The surface this binder covered was an exposed β-strand edge and its neighboring loops on a DOMON-like domain-containing protein from Cyanobacteriota. All structures and effects here came from computation, not experiment.

Target sequence: MQPLQPFEPSPELQSIQLNGEAIWQAGMLSLRFTLACPDDWLRLPPATAAPARRHNLWQSTCFEAFIGRPGDPAYQELNLAPNGNWNLYALTGYRENLKEWPEIRELPYSLRRSSQRLELACQLDLRELIAADQPLELSLTAVLDHSDLGCSYWAWQHRGEQADFHLRQSFQRLEASGG

The starting 72-residue minibinder: MDQFVYVFDLILYPREDGTFEVEIYDDEDIDADDNDDEPVEYIFTFNGKSYYLKIKALDESSVEVLELEELN

In silico complex, binder last:
């Protein structure tokens, strides 16, 4: 588990603890987010009886992964809403040519919610898309939509003068685990 | 079918009537709210279907299932 940092730290954010983990093994990318946050501090997207692939999830509380390969300007952006909605986009370069990535049609996605705690887990099956020994460049991020503060922006690393999750210099190298 | 699925701290065993037997399996993160009677909500996927599950802990290893709903 590695903490996500707010782009603008403040006293109001000190009670929030947000962590992410990524494991790249055998062509499977496993992601986990854990959030400890006082109840009612965040506006959450509405419950849905039909979780699905949807656009504009970042307009409310949303957990994200940015996935690239060393030396390649192309990358993918994963969005996970805390009600089961998701999407996965492919980009050809910095904020360029964003399209839903058609090779992934289903996303195994799990959520656990209790008082002051939210956990999300998913697994991307990339076995036919990315060589299992190919290192990745990865960033875990989140938009938290506060009841009284507007949005805060969280990432493993921030590198810009503004919150900008698409900056490749903010991604971290992730080696494939052995077998 | 002798199937089960892990969902965070739970093991879920499907029954023939479309429900699940629910067991708490791992105590590594159990201390966060051990003594809290608040319900815990889950969303998970099993055999290509999504589910909503709401439980309440009865003791360290057993739960009461308050709600189970197939989502679609």
């Amino acid at each position: 588990m590695q903490p996500l940092q707010p782009f603008e730290p403040s006293p109001e954010l000190q009670s929030i603890q947000l962590n992410g983990e990524a494991i790249w093994q055998a062509g499977m990318l496993s992601l986990r987010f854990t959030l400890a946050c006082p109840d009612d501090w965040l506006r959450l997207p509405p419950a849905t009886a039909a979780p699905a692939r949807r656009h504009n999830l970042w307009q409310s509380t949303c957990f994200e992964a940015f996935i690239g390969r060393p030396g390649d300007p192309a990358y993918q952006e994963l969005n996970l809403a805390p009600n089961g909605n998701w999407n996965l986009y492919a980009l050809t370069g910095y904020r360029e040519n964003l399209k839903e990535w058609p090779e992934i049609r289903e996303l195994p996605y799990s959520l656990r919610r209790s008082s002051q705690r939210l956990e999300l887990a998913c697994q991307l099956d990339l076995r036919e898309l990315i060589a299992a020994d190919q290192p990745l460049e990865l960033s875990l991020t989140a938009v938290l939509d506060h009841s009284d503060l507007g949005c805060s922006y969280w990432a493993w690393q921030h590198r810009g003068e503004q919150a900008d999750f698409h900056l490749r210099q903010s991604f971290q190298r992730l080696e494939a685990s052995g077998g | 079918m002798d199937q089960f699925v892990y969902v965070f701290d739970l093991i879920l065993y499907p029954r023939e009537d479309g429900t699940f037997e629910v067991e708490i399996y791992d105590d590594e993160d159990i201390d966060a709210d051990d003594n809290d009677d608040e319900p815990v909500e889950y969303i998970f996927t099993f055999n290509g279907k999504s589910y909503y599950l709401k439980i309440k802990a009865l003791d360290e290893s057993s739960v009461e299932v308050l709600e189970l709903e197939e989502l679609n």

Each variant was made from the template, meaning the best design up to that point.

Variant 1 combined Phe8Gln, Glu41Ile and Phe44His. The binder's Phe8 reached from a loop onto target Ser110, Leu111, Arg112, Glu119, Leu120 and Ala121. On the binder's pairing strand, Glu41 hydrogen-bonded backbone to backbone with target Arg113, and Phe44 grazed target Tyr109 and Ser110. With these edits, predicted affinity fell sharply. No reliable pose emerged, so lost hydrophobic packing was only a plausible explanation.

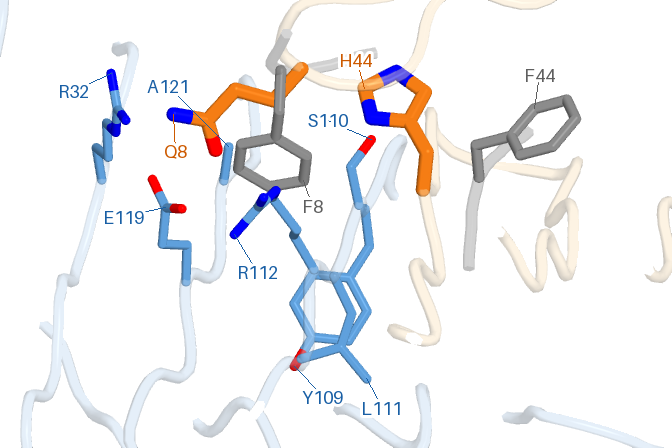
Phe8Gln and Phe44His overlaid on the template's pose near target Tyr109 to Arg112, with old side chains gray, new ones orange and target residues blue. Dashes in these pictures mark polar contacts in a single prediction; a bond that most other predictions lack is treated as absent in the text.

Variant 2 paired Phe8Asn with Asp9Arg, replacing that same ring and a loop aspartate salt-bridged to target Arg112. Through these edits, modelled affinity dropped steeply. The binder could not be placed confidently. Asparagine probably covered the patch poorly, and arginine may have repelled target Arg112.

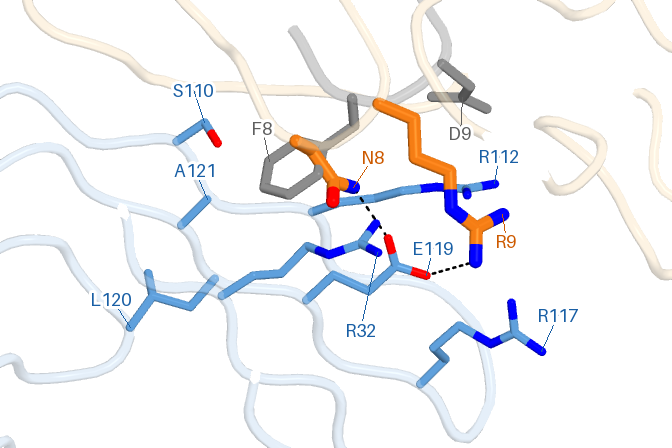
Phe8Asn and Asp9Arg beside target Ser110, Arg112 and Glu119.

Variant 3 put Phe8Asn with Phe44Tyr, changing the broadly packed ring and the one brushing target Tyr109 and Ser110. This was likely a major setback. Again there was no dependable pose. The recurring polar residue at binder position 8 was the natural suspect, though never tested alone.

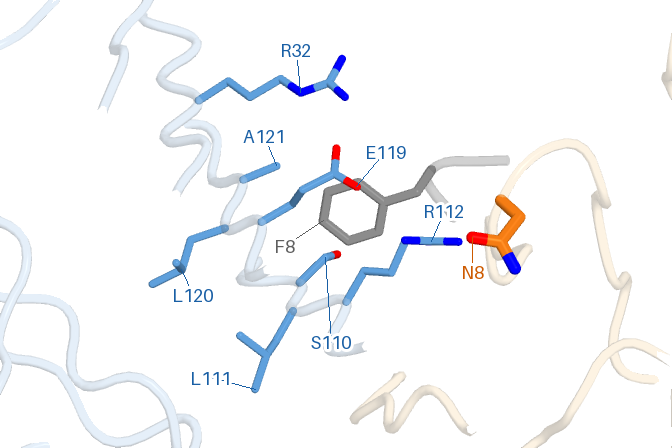
Phe8Asn overlaid on the template's pose, with target Ser110, Leu111 and Arg112.

Variant 4 carried Asp9Trp, Pro39Trp and Val40Tyr. Asp9 had paired with target Arg112, the loop residue Pro39 had skimmed target Arg113 and Ser114, and Val40, on the pairing strand, had rested against target Arg112 and Ser114. The prediction for this set was much weaker affinity. No trustworthy pose remained; perhaps three bulky aromatics crowded the site.

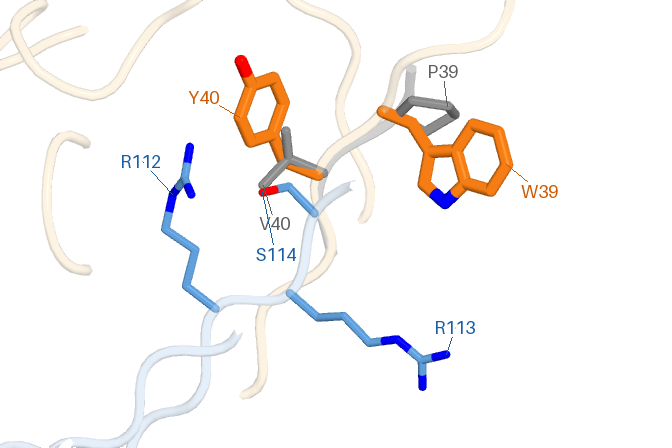
Val40Tyr and Pro39Trp overlaid on the template's pose beside target Arg112, Arg113 and Ser114.

Variant 5 made Asp36Ala, Val40Leu and Glu41Ile. Asp36 sat in a loop without lasting contact, while Val40 and Glu41 lay along target Arg112 to Ser114. When these were applied, computed binding weakened greatly. Ile41 kept the backbone bond, but Leu40 touched only target Ser114, and binder Asp9 also stopped packing against target Arg112. Poorer coverage of that arginine may have contributed.

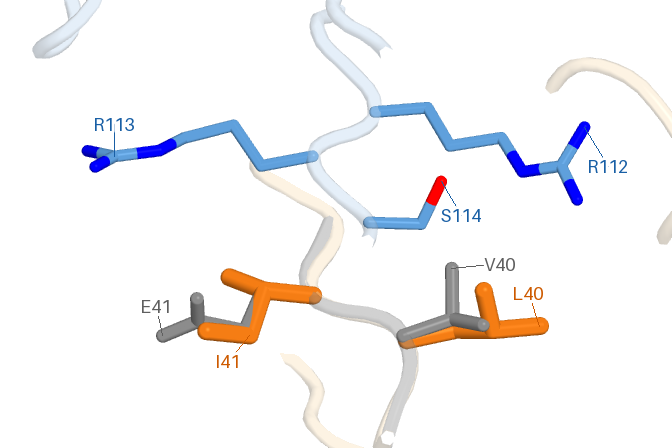
Glu41Ile and Val40Leu along target Arg112, Arg113 and Ser114.

Variant 6 combined Val40Ile and Ile43Leu on the pairing strand. Val40 had touched target Arg112 and Ser114; Ile43 had touched target Asn83 and Leu111, with a backbone hydrogen bond to the latter. With this pair, predicted affinity increased, and it became the template. Ile40 kept both contacts, while Leu43 kept those to target Leu111 only. The contacts offered no clear reason, though either side chain may have fitted more snugly.

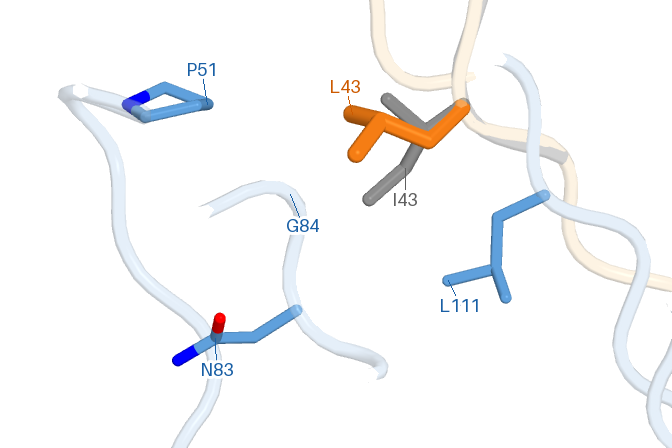
Ile43Leu among target Pro51, Asn83, Gly84 and Leu111.

Variant 7 introduced Tyr42Leu and Leu71Ile. Tyr42, on the pairing strand, had packed against and hydrogen-bonded to target Arg112, and Leu71 in the tail had rested on target Ala49 and Pro51. Through these edits, modelled affinity fell a long way. Leu42 lost the hydrogen bond and Ile71 lost target Pro51. Binder Asp9's packing and binder Asn72's backbone bond to target Ala49 also disappeared, suggesting that two regions loosened together.

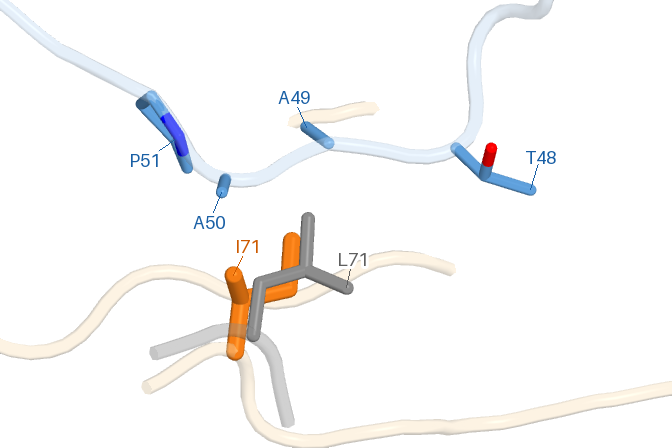
Leu71Ile beside the target loop from Thr48 to Pro51.

Variant 8 carried Asn35Ser, Leu43Tyr and Thr45Tyr. The loop residue Asn35 had no stable partner, Leu43 lay on target Leu111, and Thr45, further along the strand, grazed target Pro108 and Tyr109. This was likely a setback. Tyr43 retained the existing contacts, while Tyr45 hydrogen-bonded to target Glu106 and leaned on target Pro108. Those gains did not explain the result; the larger rings may have fitted awkwardly.

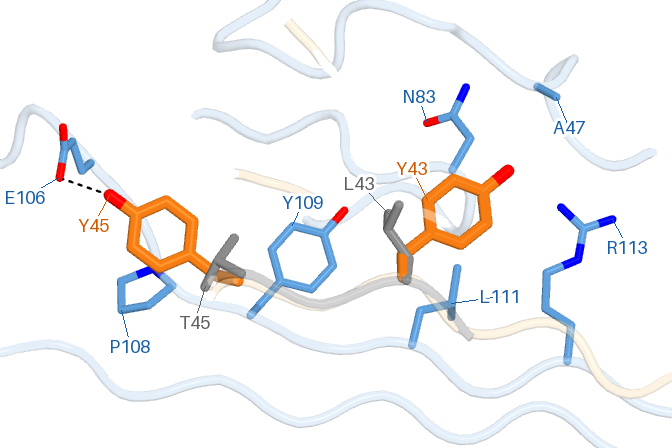
Leu43Tyr and Thr45Tyr near target Glu106, Pro108, Tyr109 and Leu111.

Variant 9 paired Leu43Glu, at the contact with target Leu111, and Glu70Gln, at a strand position with no regular contact. The prediction here was weaker affinity. Glu43 stayed on target Leu111 and added a salt bridge to target Arg113, but binder Ile40 lost target Ser114 and the tail let go of target Ala49. The bridge apparently could not repay putting a charge against a hydrophobic surface.

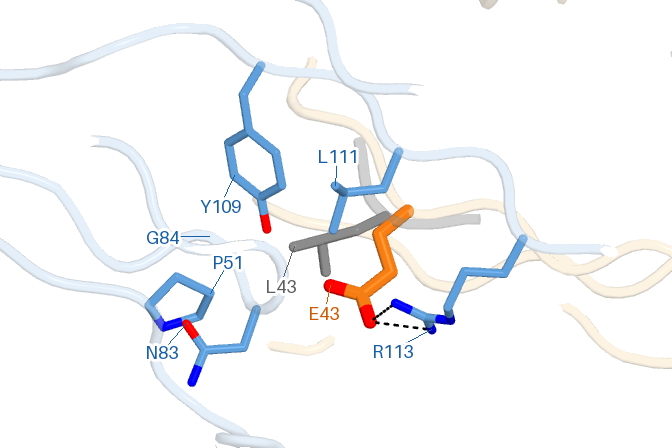
Leu43Glu with target Asn83, Leu111 and Arg113.

Variant 10 made Glu38Met and Glu41Arg. Glu38, in a loop, had brushed target Ser115, and in this template Glu41 formed both a backbone bond and a salt bridge with target Arg113. When these were applied, computed binding weakened. Met38 settled against target Ser115, and Arg41 kept its backbone bond, but binder Asn72 lost its own to target Ala49. Repulsion between the new arginine and target Arg113 was a likely cause.

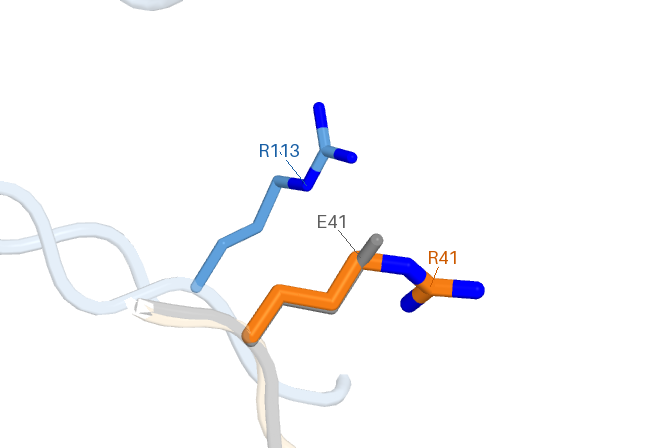
Glu41Arg next to target Arg113.

Variant 11 combined Phe8Leu, on the patch around target Leu111 and Leu120, with Glu38Leu, at the light contact with target Ser115. With these edits, predicted affinity stayed about put, and the template was retained. Leu8 covered target Ser110 to Arg112 and Glu119 but not Leu120 or Ala121. Leu38 remained marginal, and binder Asp9's packing lapsed. A smaller hydrophobic residue seemed sufficient at position 8.

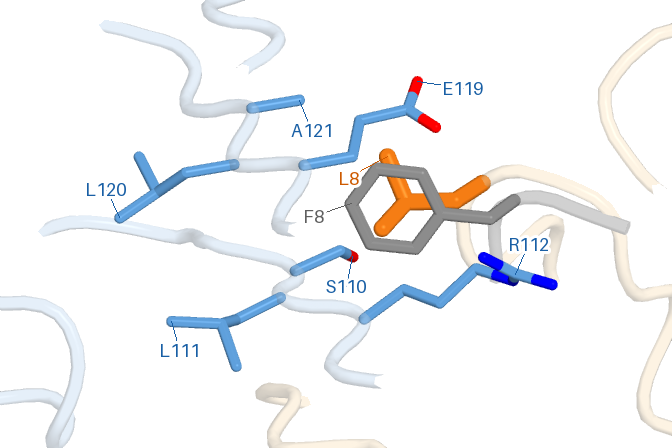
Phe8Leu with target Ser110 to Arg112 and Glu119 to Ala121.

Variant 12 carried Ile24Val in a strand, Asp33Ala in the helix and Glu60Asp in a loop, none previously in sustained contact with the target. Through these edits, modelled affinity held roughly steady, and they were not kept. The new residues found no partners either. Binder Asp29 gained a backbone-mediated hydrogen bond to target Arg112, apparently with little net effect.

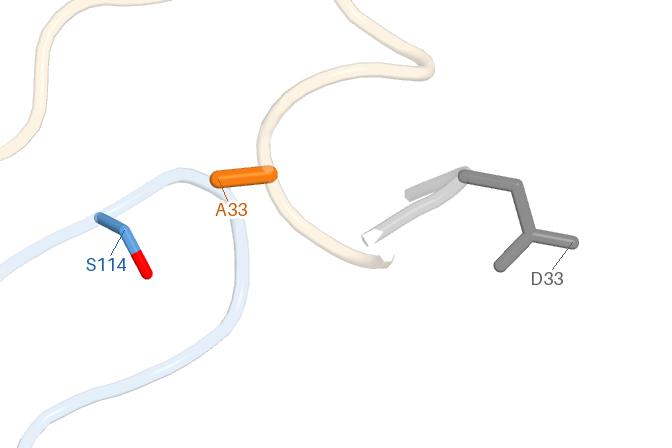
Asp33Ala near target Ser114, with the template overlaid on the variant's pose.

Variant 13 made Asp37Gly in a loop and Asp59Ser in a strand, replacing two acids with no persistent target contact. This was likely a wash, so the template stood. Neither replacement engaged the target, which probably explained it.

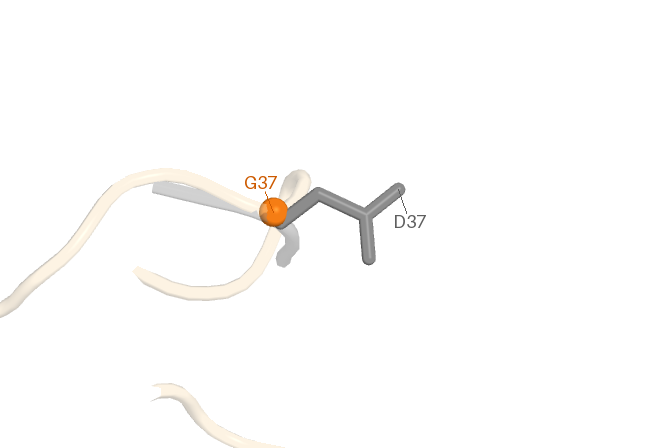
Asp37Gly, with no target residue close enough to draw.

Variant 14 combined Asp9Ala, Asp33Ala and Glu69Lys. Asp9 had packed and salt-bridged with target Arg112; neither Asp33 nor the strand residue Glu69 had a regular partner. The prediction was improved affinity, making this the template. Ala9 hardly reached target Arg112, but Ala33 now lay against it, and binder Asp29 salt-bridged to it despite nearby target Glu119. Binder Asn35 gained a hydrogen bond to target Ser115, while binder Tyr42 lost its hydrogen bond and Phe8 lost target Ala121. Removing acids may have let the helix settle against the arginine. No single edit could be credited, and Asp33Ala had already appeared in a neutral variant.

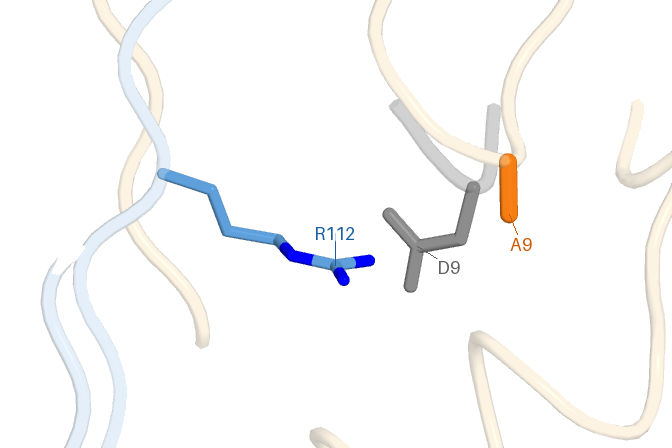
Asp9Ala beside target Arg112.

Variant 15 introduced Ile30Leu and Asp31Lys, at helix positions without lasting target contact. When these were applied, computed binding strengthened, and both were kept. Neither new residue steadily touched the target, so contacts left this unexplained. Leucine and lysine favor helices more than the residues they replaced, and may have steadied the segment carrying Asp29 and Ala33.

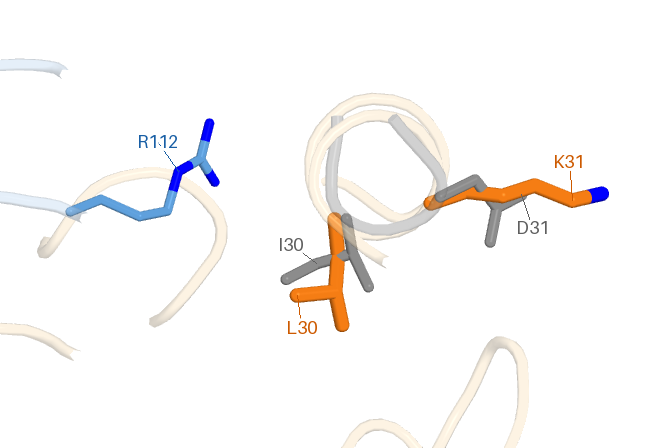
Ile30Leu and Asp31Lys, with target Arg112.

That variant was the best overall, predicted to bind far better than the start. It carried Asp9Ala, Ile30Leu, Asp31Lys, Asp33Ala, Val40Ile, Ile43Leu and Glu69Lys.

Final sequence: MDQFVYVFALILYPREDGTFEVEIYDDEDLKAADNDDEPIEYLFTFNGKSYYLKIKALDESSVEVLELKELN

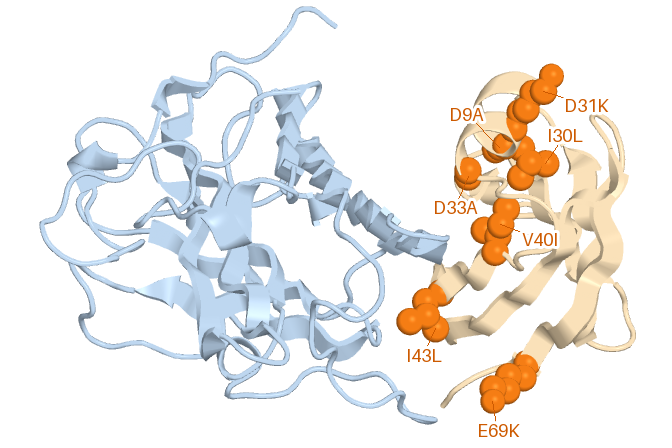
The whole final complex, with the target pale blue, the binder pale orange and side chains differing from the start as orange spheres.

Overall, the predictions favored a binder strand paired along the target's edge, with backbone bonds from Glu41, Leu43 and Thr45 to target Arg113, Leu111 and Tyr109, respectively. On the binder, they favored phenylalanine or leucine at 8, a β-branched hydrophobic residue at 40, glutamate at 41 and a medium aliphatic side chain at 43. Target Arg112 was the hub, surrounded by binder Phe8, Ala33, Ile40 and Tyr42 and paired with an acid, ultimately Asp29 from the helix. Binder Leu71 and Asn72 held the target loop around Ala49.

The predictions disfavored variants with a polar residue at 8, bulky aromatics at 39 and 40, isoleucine or arginine at 41, tyrosine or glutamate at 43, or Tyr42 and Leu71 replaced together, although all of these came in combinations. An added hydrogen bond or salt bridge did not by itself guarantee better predicted binding.